Substitutions in a minibinder against an HTH marR-type domain-containing protein

The target was an HTH marR-type domain-containing protein from unclassified Bacteroidota.

Target sequence: MKKTIDVMKEKRTVSVEVKNRIKAFNKLKKLILNSLKSGEKTIPEIAKELELDSDAVTYNLMTLLKYGFIVTGEIDDDDEYYYYKLKEKK

Starting binder sequence: MSEELRIIKKIREIVKEFPVDNEEAVYDLMQALDEYGLTTLPERDPETGEPILALQYKDVVSAEPIDEDNVEEYKEVIEEALDEFEEEFSQ

A model of the two together, with the target as the first chain:
Amino acid sequence: MKKTIDVMKEKRTVSVEVKNRIKAFNKLKKLILNSLKSGEKTIPEIAKELELDSDAVTYNLMTLLKYGFIVTGEIDDDDEYYYYKLKEKK
Amino acid sequence: MSEELRIIKKIREIVKEFPVDNEEAVYDLMQALDEYGLTTLPERDPETGEPILALQYKDVVSAEPIDEDNVEEYKEVIEEALDEFEEEFSQ
């Protein structure tokens, strides 16, 4: 018996905005993860090293944290910024 | 076959064999695929607010609706994107 007709989710055209978001995310992810290879850093340190706006770094870094690419470390000496570091390899 | 197609087929093997039974396993899969150049990003449709899964391999992007609470659907959506990528790189 042939399988039932596949009831597929209707394919959706990918909006330009979504395409731009994932491309921007992918680019910044590579820069941020590479920056953290040398050790843990705060958001201002990453933004300074990469010459990026700290808001852009913050947004991308929160996404990386959510999906487990990085973890938080200790808060800095001024209790102002957390350090971030690469997740230990499993 | 091309190098892109070879890598996409390797990614498909990983997806098929990767156990996904909870949200943490989804994130582990996403990280494993990233090592082969497939970026996945959960997103929201900017017009409807509905959850989507965006995927990128090289310059090709796919986005599909997803039930974010259904962990098994993640592998299905990724496989659908892989079909699109294979088609793109078979030209």
């Amino acid at each position: 018996m042939k399988k039932t007709i596949d009831v597929m989710k209707e394919k959706r055209t990918v909006s330009v905005e979504v395409k731009n978001r994932i491309k921007a995310f992918n680019k910044l992810k590579k820069l941020i993860l590479n920056s953290l290879k040398s050790g843990e850093k705060t958001i201002p340190e990453i933004a300074k090293e990469l010459e990026l706006d700290s808001d852009a770094v913050t947004y991308n870094l929160m996404t990386l944290l959510k999906y487990g690419f990085i973890v938080t470390g200790e808060i800095d000496d001024d209790d102002e910024y957390y350090y971030y570091k690469l997740k230990e390899k499993k | 076959m091309s190098e892109e197609l070879r890598i996409i087929k390797k990614i498909r093997e990983i997806v098929k064999e990767f156990p996904v039974d909870n949200e943490e396993a989804v994130y582990d899969l996403m990280q494993a695929l990233d090592e082969y150049g497939l970026t996945t990003l959960p997103e929201r449709d900017p017009e409807t607010g509905e959850p989507i899964l965006a995927l990128q391999y090289k310059d090709v992007v796919s986005a599909e609706p997803i039930d974010e609470d259904n962990v098994e659907e993640y592998k299905e959506v990724i496989e659908e994107a892989l079909d699109e990528f294979e088609e793109e790189f078979s030209q």

All structures and binding effects were computed rather than measured, and may be mistaken.

Trial 1 changed binder glutamine 31 to arginine, aspartate 45 to threonine, leucine 55 to lysine and glutamate 73 to aspartate. Of the variant and the parent (the best design so far, here the starting one), the parent was predicted to bind far better. Gln31 had hydrogen-bonded to the backbone of target Tyr67 and lain against Gly68 and Phe69, while the other positions made little or no contact. The variant could not be placed reliably, so no single substitution could be blamed.

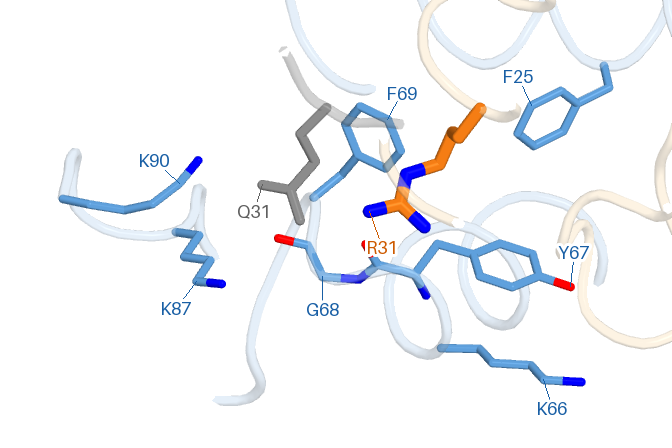
Glutamine 31 to arginine, overlaid on the parent's pose near target Tyr67, Gly68 and Phe69, with the old side chain gray, the new one orange and target residues blue. Dashes in these pictures mark polar contacts in a single prediction; some don't hold up in repeat predictions, and the text doesn't count them.

Trial 2 changed proline 42 to aspartate and glutamate 84 to isoleucine. Introducing the pair was predicted to raise binding greatly, and the variant became the parent. Pro42, in the binder's first strand, had simply rested against target Tyr67. Aspartate, which has both a charge and the backbone NH that proline lacks, formed a salt bridge with target Lys66 and hydrogen-bonded to Tyr67 through backbone and side chain. Position 84 had no stable contact in either design, so Asp42 was the likelier cause, although it was not tested alone.

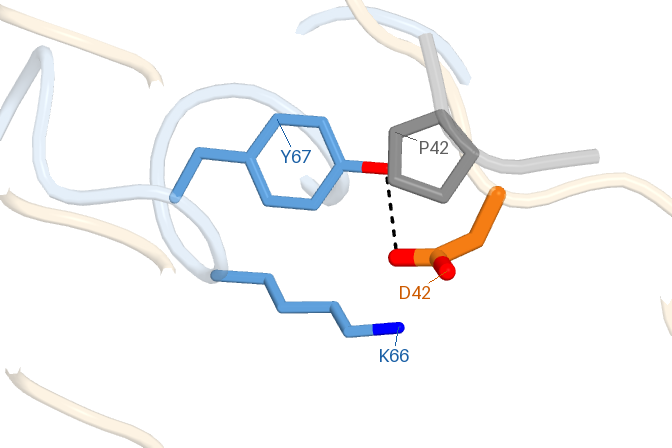
Proline 42 to aspartate, with target Lys66 and Tyr67.

Trial 3 changed glutamate 43 to tyrosine and valine 61 to glutamine. In the modelled complex, the combination was strongly affinity-reducing. Tyr43 lay against target Val18 and Arg21 but gave up the salt bridge to Arg21. Gln61 hydrogen-bonded to the backbone of target Lys19 and kept valine's contact with Ile22, but not with Lys23. The binder also shifted. Either the lost charge pair or a polar group at a nonpolar contact could have been responsible.

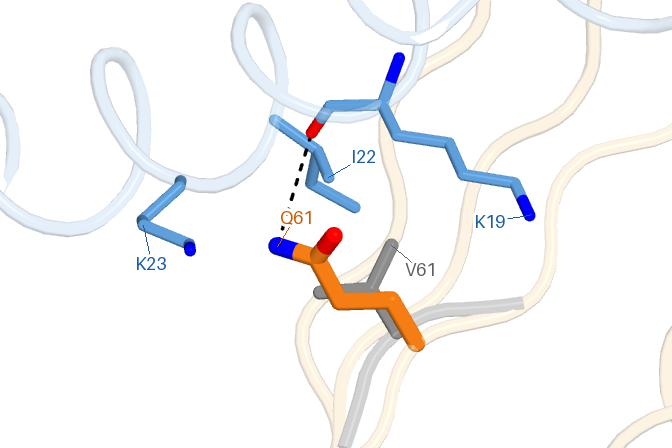
Valine 61 to glutamine, with the parent overlaid on the new pose near target Lys19, Ile22 and Lys23.

Trial 4 changed leucine 41 to valine. Of the two designs, the better predicted binder was the parent. Leu41, in the first strand, had reached target Ile22, Phe25 and Tyr67, whereas valine no longer reached Tyr67. The shorter side chain probably filled this hydrophobic patch less well.

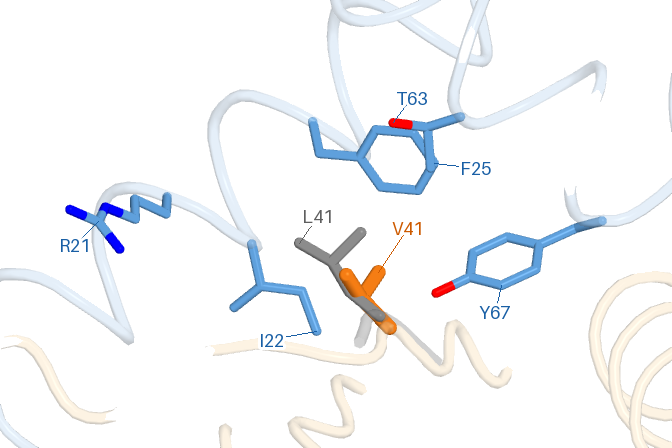
Leucine 41 to valine, with target Ile22, Phe25 and Tyr67.

Trial 5 changed aspartate 34 to asparagine. Introducing the amide was predicted to lower binding sharply. This second-helix position stayed against target Phe69, but its salt bridge with target Lys29 became a hydrogen bond. Because the two side chains are nearly the same size, the missing negative charge was the likely cause.

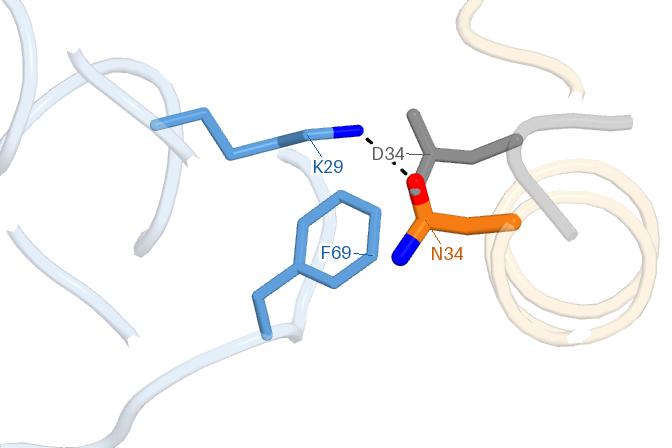
Aspartate 34 to asparagine, with target Lys29 and Phe69.

Trial 6 changed threonine 39 to valine and leucine 41 to methionine. Together they were computed to be strongly affinity-reducing. Lacking threonine's hydroxyl, Val39 lost the hydrogen bond to target Asn26, and it also lost contact with Ile22. Met41 stayed against target Ile22 and Phe25 but met Tyr59 in place of Tyr67. The two effects could not be separated.

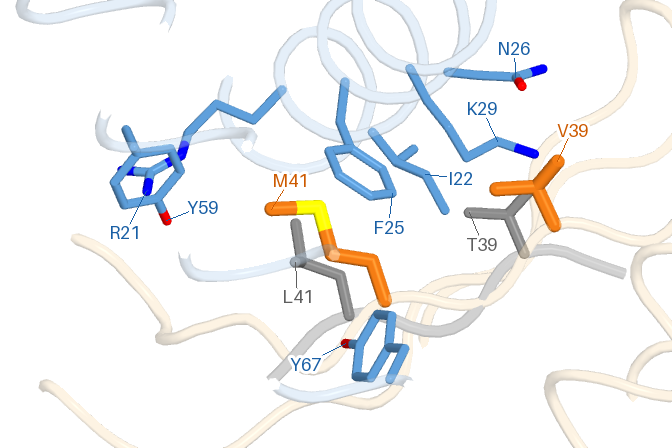
Threonine 39 to valine and leucine 41 to methionine, with target Ile22, Phe25, Asn26, Tyr59 and Tyr67.

Trial 7 changed methionine 30 to tyrosine. Between parent and variant, the better predicted binder was the variant, which became the new parent. Both side chains met target Tyr67 from the second helix, and the aromatic ring may have offered it a broader, more rigid surface. Tyr67 also gained packing with binder Asp42 and lost it with Leu41.

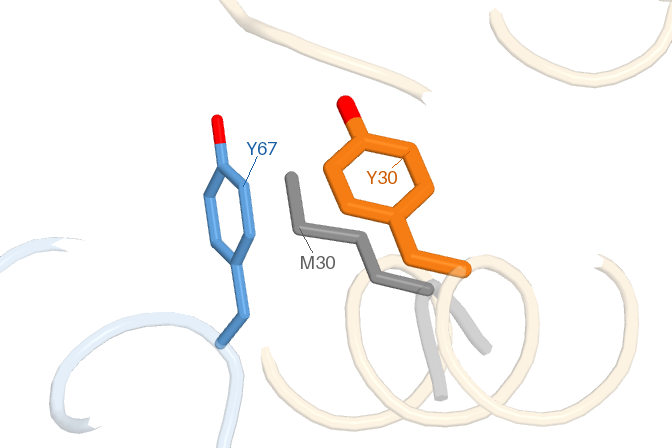
Methionine 30 to tyrosine, with target Tyr67.

Trial 8 changed glutamate 3 to isoleucine and glutamine 31 to arginine. Introducing both was predicted to weaken binding greatly. Glu3, in the first helix, had made no lasting contact, whereas Gln31 had engaged target Tyr67, Gly68 and Phe69. No dependable model of the complex emerged, leaving the loss unexplained.

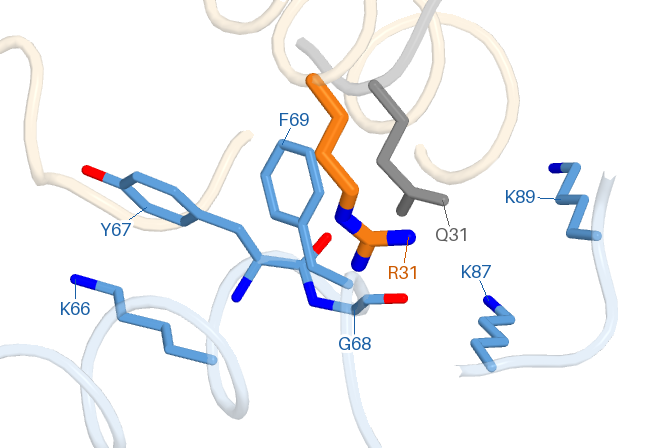
Glutamine 31 to arginine, overlaid on the parent's pose near target Tyr67, Gly68, Phe69 and Lys87.

Trial 9 changed alanine 63 to methionine. For the modelled complex, this was a strongly affinity-reducing substitution. Ala63, in the third strand, had sat against target Val14. Methionine left that contact and only grazed target Val18, Ile22 and Thr63, while the binder shifted and its Ile52 parted from Val18. The long side chain apparently did not fit where alanine had.

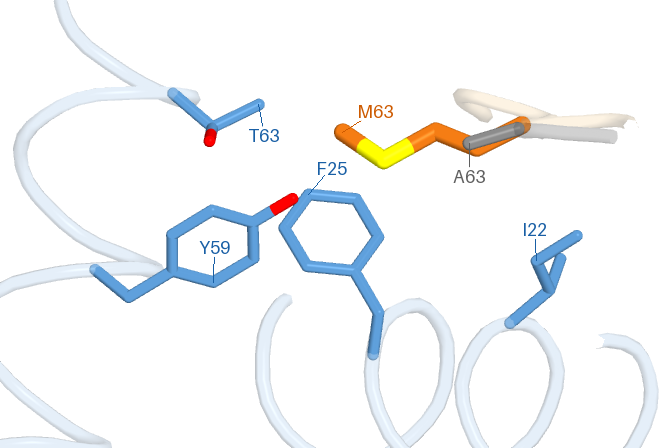
Alanine 63 to methionine, with the parent overlaid on the new pose near target Ile22, Phe25, Tyr59 and Thr63.

Trial 10 changed glutamate 43 to aspartate and glutamine 56 to leucine. Of the two designs, the parent was expected to bind far better. Glu43 had paired with target Arg21, and Gln56, in the second strand, had lain along target Ile22 and Lys23 and hydrogen-bonded to Asn26. Leucine's side chain cannot make that bond, but the variant's placement was too uncertain to confirm this explanation.

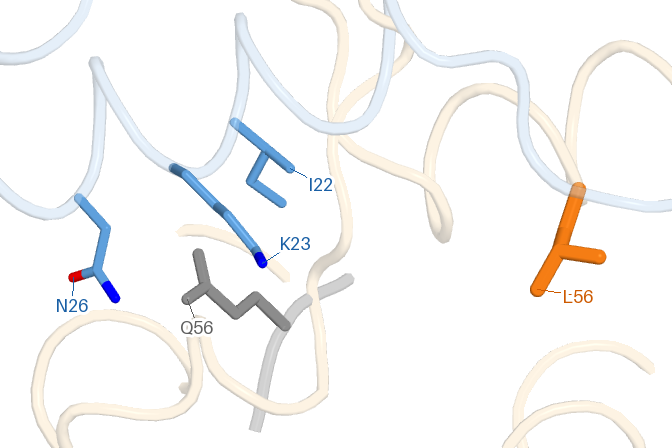
Glutamine 56 to leucine, overlaid on the parent's pose near target Ile22, Lys23 and Asn26.

Trial 11 changed tyrosine 36 to glutamate and aspartate 69 to serine. Introducing them was predicted to leave binding about the same, and the parent was kept. Neither binder position, one in the second helix and one in a loop, engaged the target consistently before or after.

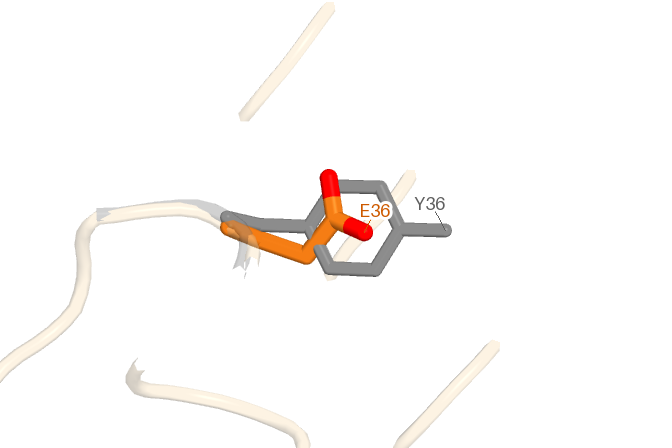
Tyrosine 36 to glutamate, with no target residue close enough to draw.

Trial 12 changed aspartate 28 to glutamate, glutamine 31 to arginine, threonine 40 to valine and glutamate 43 to aspartate. The set was computed to be affinity-enhancing, and all four passed into the new parent. Arg31 kept glutamine's contacts with target Tyr67, Gly68 and Phe69, despite nearing the like-charged Lys87. Positions 28 and 40 made marginal contact at most. The shorter Asp43 preserved the salt bridge to target Arg21, and in a shifted pose the backbone of binder Arg44 gained a hydrogen bond to Arg21. That bond may have helped, but no substitution could be credited individually. Arg31 and Asp43 had both appeared in much poorer variants, so their effects, or those losses, probably depended on the accompanying substitutions.

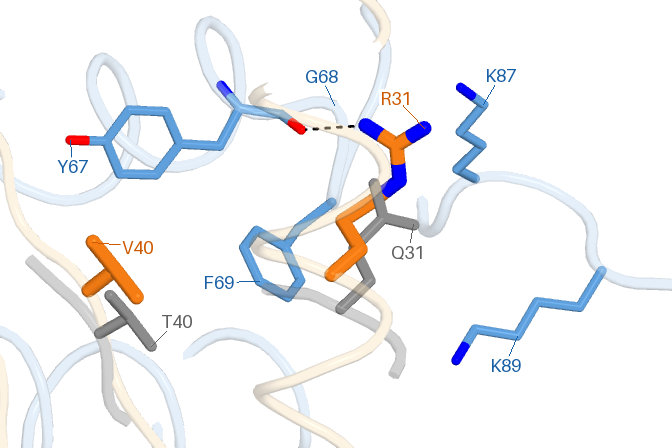
Glutamine 31 to arginine and threonine 40 to valine, with target Tyr67, Gly68, Phe69 and Lys87.

Trial 13 changed glutamate 35 to asparagine. Neither design was predicted to be the clearly better binder, so the parent stayed. The second helix lost a salt bridge to Lys89, in a loop near the end of the target chain, suggesting that this pairing contributed little.

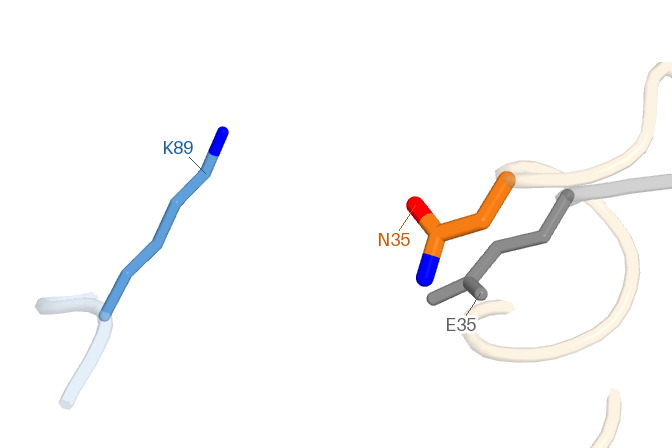
Glutamate 35 to asparagine, with target Lys89.

Trial 14 changed glutamate 64 to isoleucine. Introducing it left predicted binding essentially intact, and it was not adopted. It removed a third-strand negative charge near target Glu10 but made no stable contact of its own. Any relief may have been small or offset elsewhere, as binder Asp43 lost its packing against target Arg21.

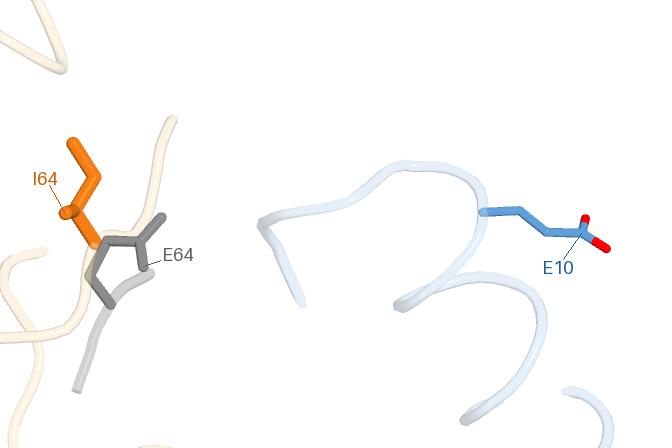
Glutamate 64 to isoleucine, with target Glu10.

Trial 15 changed isoleucine 84 to arginine. In the model this was roughly affinity-neutral, and the parent was retained. In this parent, Ile84 of the third helix touched target Glu10, whereas arginine lay near the like-charged target Arg12. Neither interaction seemed to matter much.

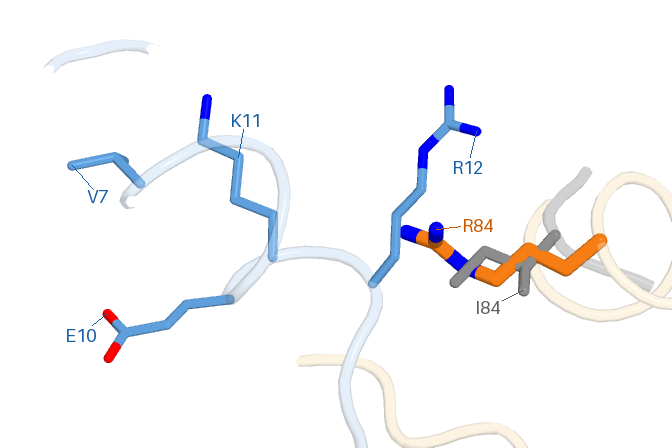
Isoleucine 84 to arginine, with target Glu10 and Arg12.

Trial 16 changed glutamate 24 to phenylalanine, tyrosine 27 to leucine, arginine 31 to alanine and alanine 63 to serine. The better predicted binder, by a wide margin, was the parent. Phe24 lost a salt bridge to target Lys87, and Ala31 lost the hydrogen bond to the target's Tyr67 backbone and the contacts with Gly68 and Phe69. Leu27 still met target Lys66 and Tyr67, and Ser63 still met Val14. Positions 24 and 31 were thus plausible causes, though neither was isolated.

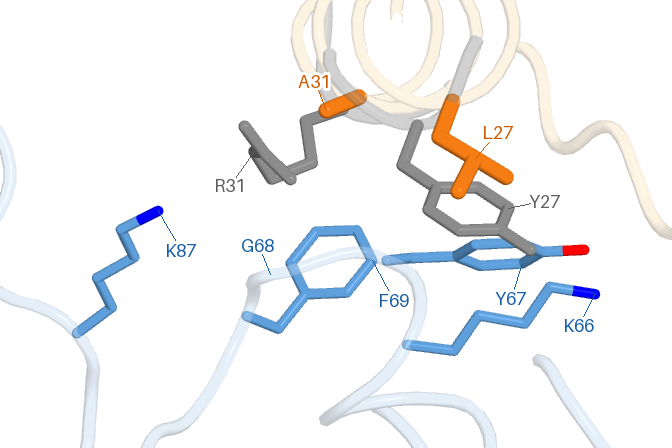
Arginine 31 to alanine and tyrosine 27 to leucine, with target Lys66, Tyr67, Gly68 and Phe69.

Trial 17 changed arginine 44 to glutamate. Introducing the opposite charge was predicted to leave binding much as it was, and the parent stood. This position bonded to target Arg21 through its backbone in both designs, which probably made the side chain unimportant.

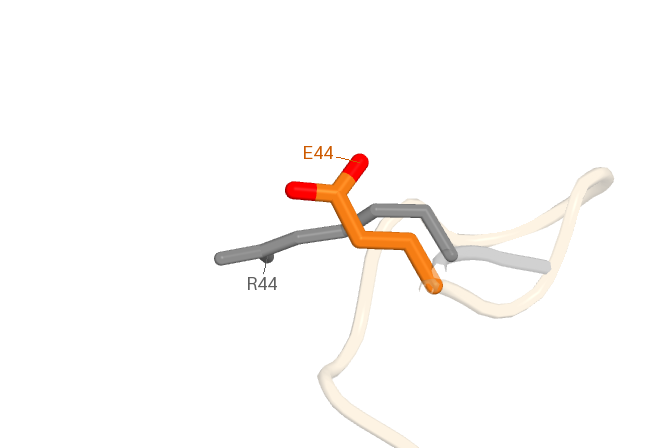
Arginine 44 to glutamate, with no target residue close enough to draw.

The best design overall came from trial 12. It carried Glu28, Tyr30, Arg31, Val40, Asp42, Asp43 and Ile84, had a confidently modelled interface, and was predicted to bind far better than the starting design.

Final binder sequence: MSEELRIIKKIREIVKEFPVDNEEAVYELYRALDEYGLTVLDDRDPETGEPILALQYKDVVSAEPIDEDNVEEYKEVIEEALDIFEEEFSQ

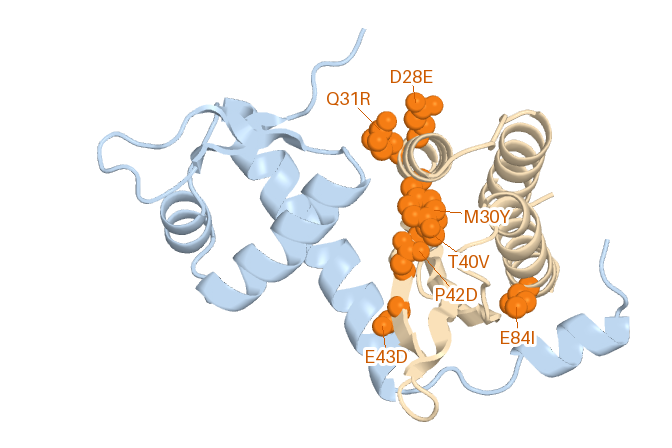
The final complex, with the target pale blue, the binder pale orange and side chains that differ from the start as orange spheres.

Overall, the predictions favored a binder that surrounded target Tyr67, with tyrosines at binder positions 27 and 30, a long hydrogen-bond donor (glutamine or arginine) at 31, and aspartate at 42, whose bonds to Tyr67 persisted in the final design although its bridge to Lys66 did not. They favored acidic side chains at binder positions 34 and 43, facing target Lys29 and Arg21. Along the target helix bearing Ile22, Phe25 and Asn26, they preferred leucine at binder position 41 and, on evidence from combined substitutions only, hydrogen-bonding Thr39 and Gln56 and nonpolar Val61. Binder positions 35, 36, 44, 64, 69 and 84 tolerated the substitutions tried. The changes to avoid in the binder, by these predictions, were neutralizing Asp34, shortening Leu41, placing a bulky residue at 63 and, less certainly, removing the charge at 43 or trimming position 31 to alanine.